The target is a protein of the alpha/beta hydrolase family, or possibly one domain of it. Its site is made mostly of loops and helices, and mixes arginines, serines and aspartates with aromatic and aliphatic side chains.

Target sequence: MKIADVYKEIEIYIDNISLNGKLRIPENMECKGIILFSHGSGSSRLSNRNNFIANLLLDEGYASLLIDLLTTEEDLVYENRFDIDLLTDRLLKVTKWVRNYKHTKHLPIALFGASCGAASALNAAAYLGNKIKAVVLRSGRPDLVTYSLMYITAPTLFIVGGNDQVVVELNKRAKDQLKCHSELKIIEGASHLFTEIGKLEIVTKLSNSWFDKYLNNKVLY

Starting minibinder, 65 residues: VHMTPAEKVQGERLLKESMARFKASGDVNGVAQFVMRQTADDTDDVRDHLLWMFLDMAEEWLDAN

Every structure and outcome here comes from computation, and none from a laboratory measurement. Each design mutates the template, meaning the best binder so far, and is compared with it.

Hypothetically, would W52F make this binder worse or better at binding the target? Far better, by prediction, and this design becomes the template. In binder helix 3, Trp52 lies against the target's Arg141, Val167, Leu170 and His192. Phenylalanine trades His192 for Val166 and keeps the rest, suggesting that a smaller ring fits this partly hydrophobic pocket more easily. Elsewhere, a hydrogen bond to target Ser115 passes from binder Asp56 to Glu59.

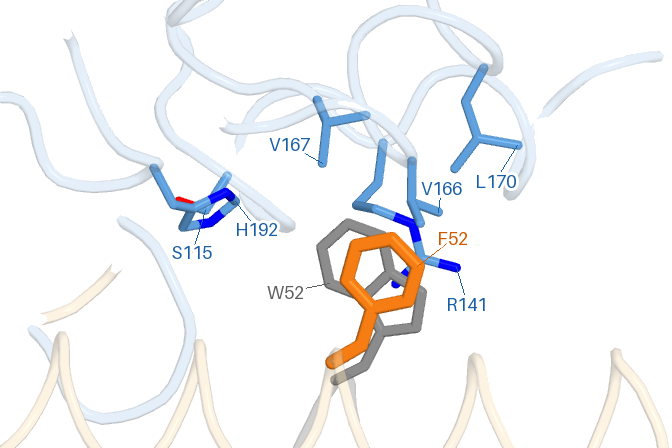
W52F, with the old side chain in gray, the new one in orange, and target residues including Arg141, Val166, Val167 and His192 in blue. Here and below, any dashes link polar atoms that lie close in one sampled model; only those that persist from model to model count as bonds in the text.

Does E59I undermine what the template already does well? Yes, predicted binding is worse, and the template stays. Glu59, in binder helix 3, forms salt bridges with the target's Arg49 and Arg138 and a hydrogen bond with its Ser115. Isoleucine still touches target Arg49 and Leu193 but makes none of those polar links, so packing alone appears insufficient here.

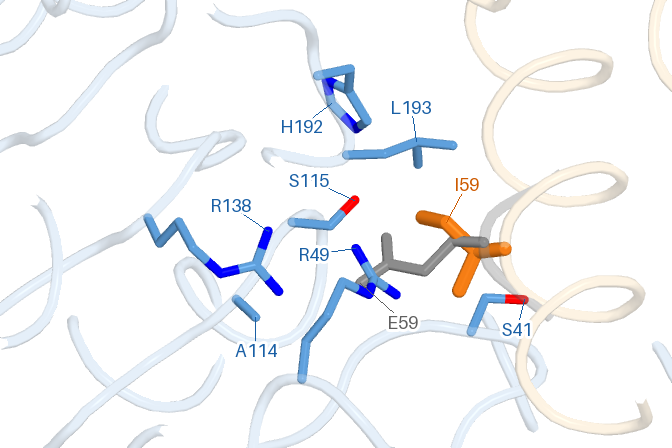
E59I beside target Arg49, Ser115, Arg138 and Leu193.

What is your best estimate: does D63G strengthen, weaken or preserve binding? It weakens it, by this estimate, and is dropped. Asp63, late in binder helix 3, hydrogen-bonds to the target's Ser43 and Ser47 and pairs with its Arg49. Glycine makes no lasting contact. The lost links probably explain the decline, though glycine may also fray the helix.

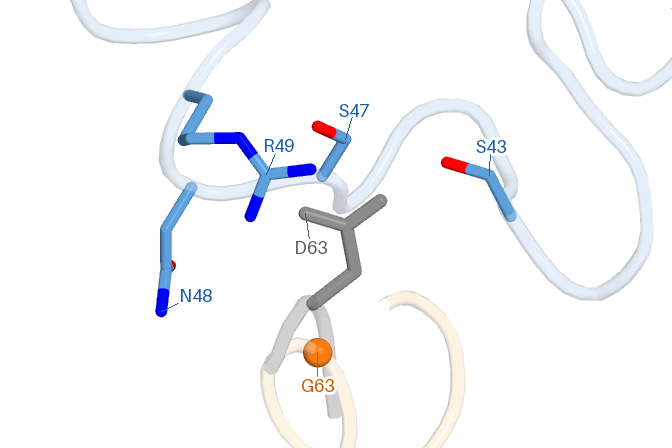
D63G with target Ser43, Ser47, Asn48 and Arg49.

What does E60Q do to the interaction with the target? Nothing notable: the modelled interaction holds, and the template is unchanged. Glu60 of binder helix 3 rests against target Gly42 and forms a salt bridge with target Arg81. Glutamine keeps the former contact and exchanges the bridge for a hydrogen bond to the backbone of target Ser41. The bridge seems dispensable.

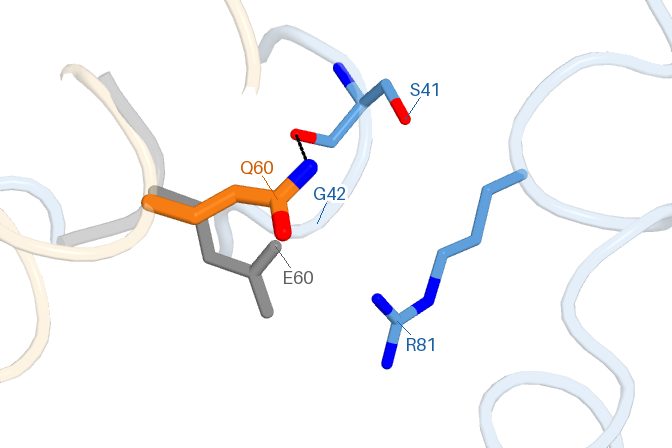
E60Q near target Ser41, Gly42 and Arg81.

Assume L55Y+N65S were introduced. Is binding predicted to drop? No, it is predicted to rise, and both mutations enter the template. Leu55 in binder helix 3 leans on target His192. Tyrosine does too, while adding a hydrogen bond to target Asp164. Binder position 65, at the chain's end, has no persistent contact before or after. Nearby, binder Asp63 gains a hydrogen bond to the backbone of target Asn48, and binder Leu62 leaves target Leu193. Tyrosine's new bond is a plausible contributor, but neither mutation is tested alone.

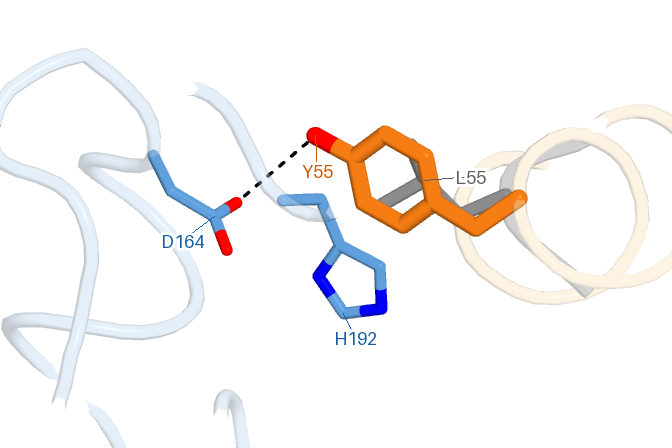
L55Y with target Asp164 and His192.

Would E60K, hypothetically, make binding worse or better? Neither, according to the prediction, so the template keeps Glu60. That binder glutamate now only grazes the target's Gly42 and Arg81. Lysine puts a positive charge near this arginine, while binder Asp56 gains a hydrogen bond to target Ser41. Tolerance of even a charge reversal suggests that position 60 contributes little.

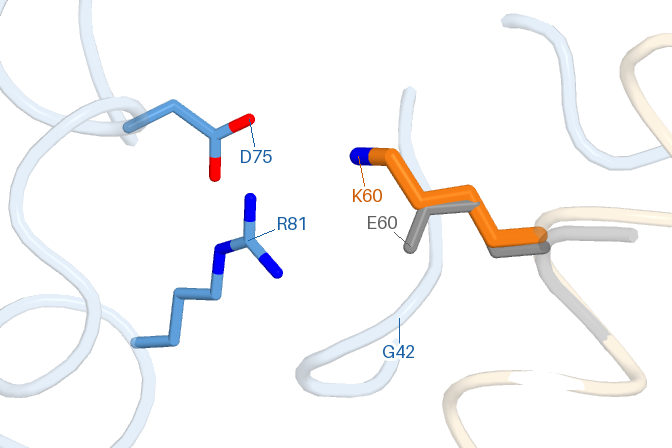
E60K near target Gly42, Asp75 and Arg81.

Does E59R undermine the template's hold on the target? Yes, predicted binding is far worse, and the mutation is discarded. The salt bridges from binder Glu59 to target Arg49 and Arg138 disappear. Arginine touches the target's Leu193 and hydrogen-bonds to its Ser41 backbone, but also sits close to its Arg49, probably turning attraction into repulsion.

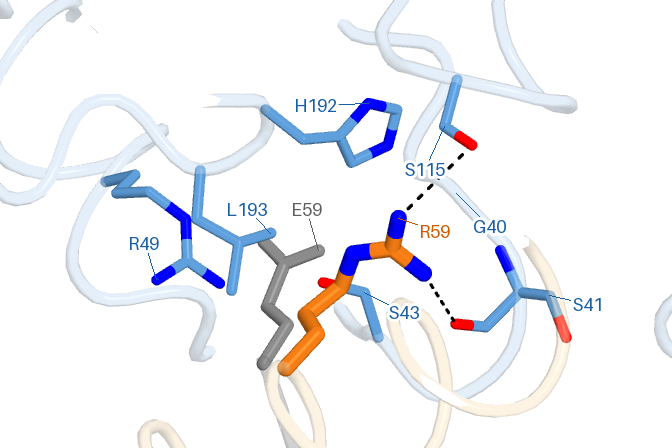
E59R among target Ser41, Arg49, Ser115 and Leu193.

By your best estimate, does E59Y strengthen, weaken or preserve binding? It weakens it greatly, by this estimate, so Glu59 stays. The binder can no longer be placed reliably, leaving tyrosine's contacts unknown. A bulky, neutral ring presumably cannot replace a carboxylate paired with the target's Arg49 and Arg138.

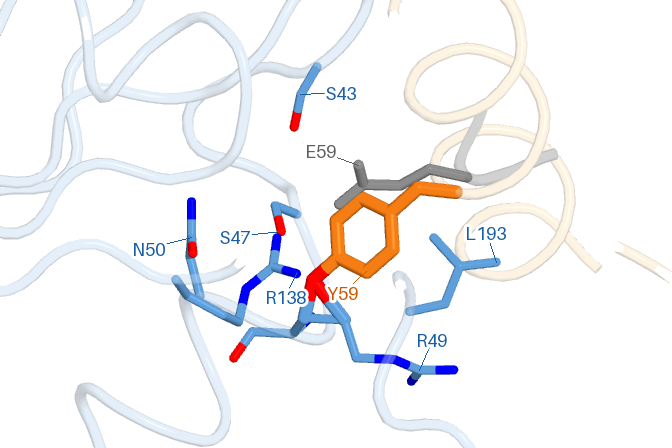
E59Y with target Arg49, Arg138 and Leu193.

What does N29T+D48Y do to the interaction? It tightens the modelled interaction, and this design becomes the template. In binder helix 2, threonine touches target Asn163 just as Asn29 does. In helix 3, Asp48 only brushes target Val166, whereas tyrosine lies against both Val166 and Leu170, a hydrophobic patch that should suit a ring better than a charge. Binder His49 also reaches target Phe82, and binder Phe52 gains target Cys116 while losing Leu170. The improvement belongs to the pair, since neither mutation is isolated.

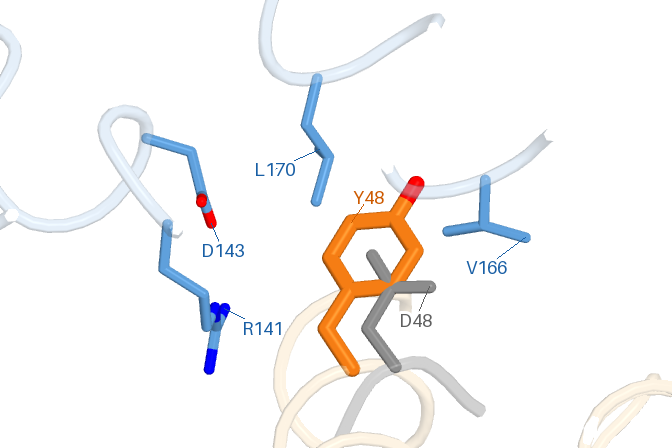
D48Y beside target Arg141, Asp143, Val166 and Leu170.

Suppose S25T+T29D were introduced. Is binding predicted to drop? No, it is predicted to stay level, and the template stands. Position 25 in binder helix 1 makes no sustained contact as either residue. Binder Asp29 keeps threonine's contact with target Asn163, adds a hydrogen bond to it and touches target Ser191. It also approaches the like charge of target Glu196, which may offset those additions.

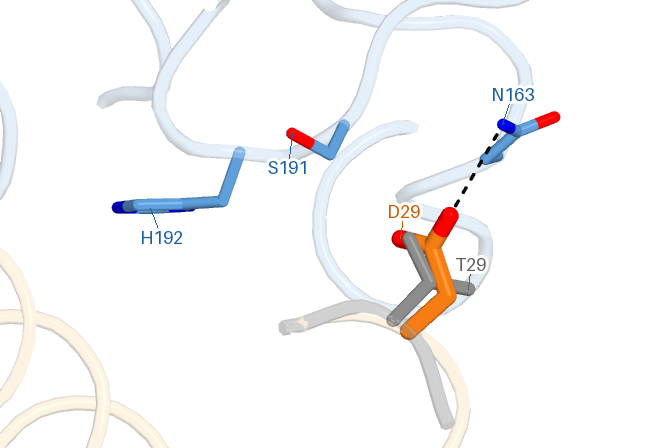
T29D with target Asn163, Ser191 and His192.

Hypothetically, would H49M+D56S make this a worse binder or a better one? Neither, as computed, and the pair is not kept. Both sit in binder helix 3. His49 touches target Phe82, while methionine merely skims target Arg141. Binder Asp56 hydrogen-bonds to the target's Ser41 and Ser115, while serine bonds to the Ser41 backbone. Binder Val28 also gains contact with target Ser191. A small polar residue may be enough at 56, at least in this combination.

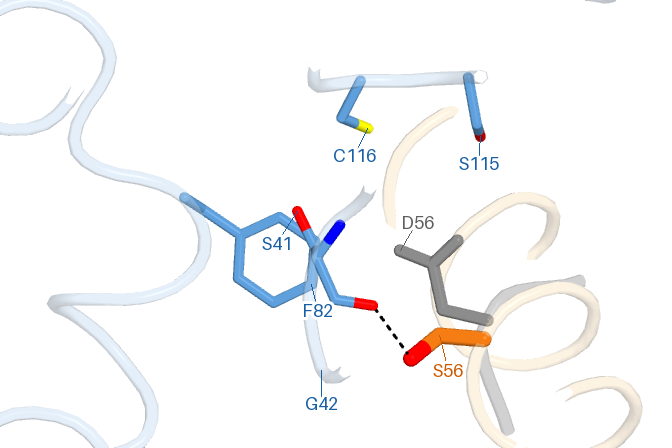
D56S among target Ser41, Phe82, Ser115 and Cys116.

Does T29Q undermine what the template does well? No, it keeps pace in the prediction, and Thr29 stays. Where threonine touches only target Asn163, glutamine also reaches the target's Asp164 and Ser191 and hydrogen-bonds to the backbones of its Asn163 and His192. The contacts do not explain why this richer network brings no gain.

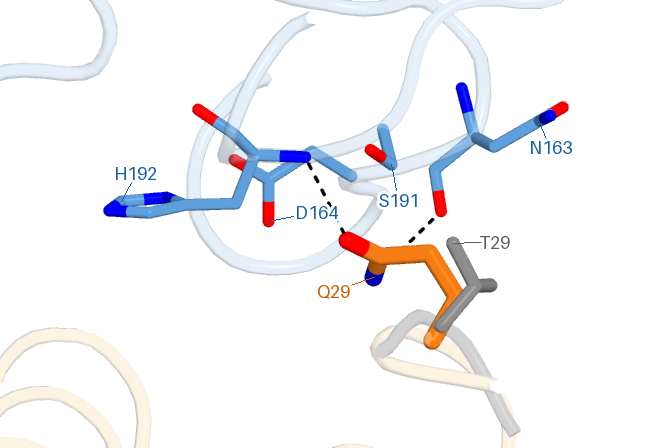
T29Q near target Asn163, Asp164, Ser191 and His192.

Could you estimate whether M53R strengthens, weakens or preserves binding? It preserves it, by this estimate, and the template keeps Met53. This methionine in binder helix 3 rests on target Tyr78. Arginine retains that contact, adds a hydrogen bond to the tyrosine and reaches target Phe82. Either long side chain seems acceptable along this aromatic surface.

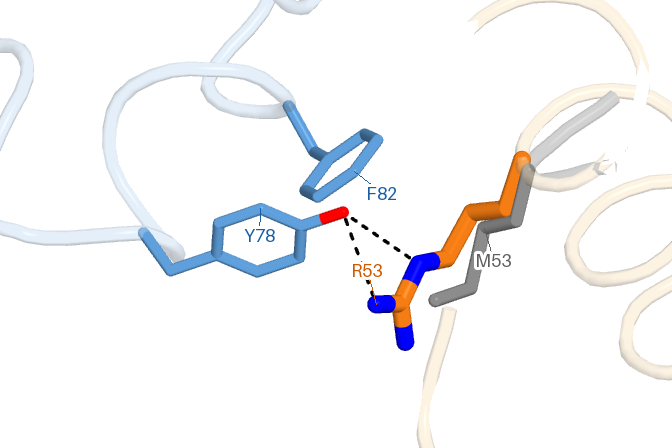
M53R with target Tyr78 and Phe82.

What does T29L+Y55R do to the interaction? It loosens the predicted interaction greatly, and neither mutation is kept. In the template, binder Thr29 touches target Asn163, and binder Tyr55 bonds to target Asp164 while lying against His192. The mutant's placement is too uncertain to read new contacts from. Losing the tyrosine ring may matter, but its effect cannot be separated from that of the leucine.

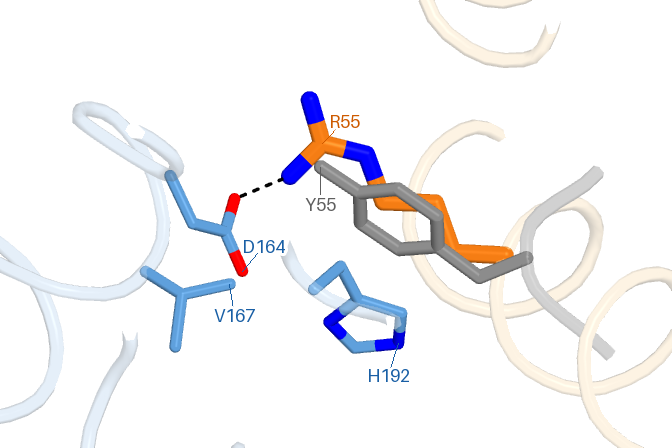
Y55R beside target Asp164, Val167 and His192.

If Y55E were introduced, is binding predicted to drop? Yes, it is predicted to drop, so Tyr55 stays. Glutamate still touches target His192, but replaces the hydrogen bond to target Asp164 with a nearby negative charge, a likely source of repulsion. Other contacts shift too: binder Tyr48 and His49 lose target Leu170 and Phe82, respectively, while binder Phe22 and Val28 meet target Leu193.

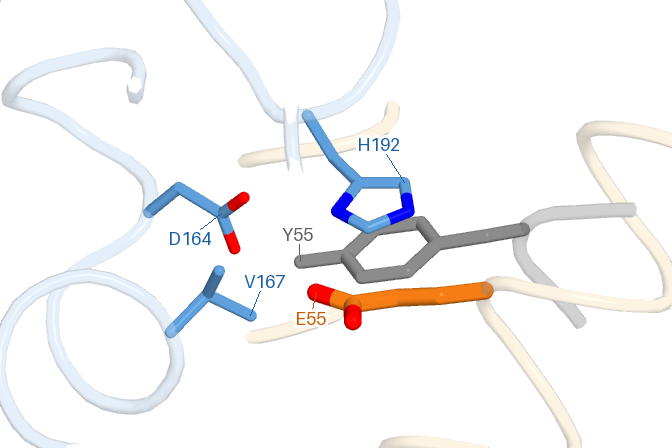
Y55E with target Asp164, Val167 and His192.

Hypothetically, would F52W make binding worse or better? Worse, by prediction, and the template keeps Phe52. That binder ring sits among the target's Cys116, Arg141, Val167 and His192. Tryptophan keeps these neighbors, reaches target Leu170 and hydrogen-bonds to target Ser115. The added contacts do not account for the loss, but the result agrees with W52F and suggests that the larger ring fits less comfortably.

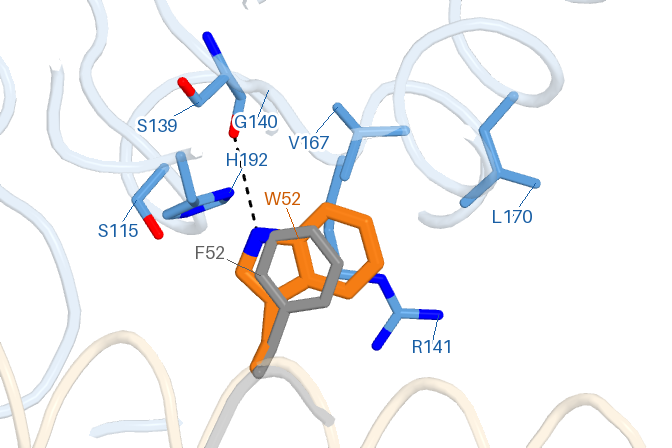
F52W among target Ser115, Arg141, Val167, Leu170 and His192.

The best design overall is N29T+D48Y+W52F+L55Y+N65S. It is predicted to bind far better than the starting binder, and its interface is modelled with confidence.

Final sequence: VHMTPAEKVQGERLLKESMARFKASGDVTGVAQFVMRQTADDTDDVRYHLLFMFYDMAEEWLDAS

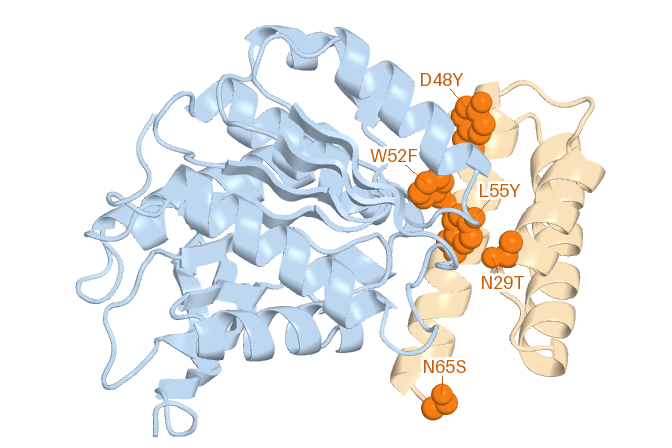
The final complex, with the target in pale blue, the binder in pale orange and side chains that differ from the start as orange spheres.

The predictions favor an interface carried by binder helix 3, with acidic side chains toward one end and aromatic ones toward the other. Glutamate at 59 pairs with the target's Arg49 and Arg138, and aspartate at 63 engages its Arg49 and Asn48. Phenylalanine at 52 suits the pocket around target Arg141 and Val167. Tyrosine at 55 meets target Asp164 and His192, and tyrosine at 48 covers target Val166 and Leu170, although each tyrosine arrives with a second mutation. Binder positions 29, 49, 53, 56 and 60 accept some alternatives, and extra hydrogen bonds at 29 or 53 bring no predicted benefit. The predictions disfavor a hydrophobic, aromatic or positive residue at 59, glycine at 63, tryptophan at 52 and glutamate at 55, as well as arginine at 55 combined with leucine at 29.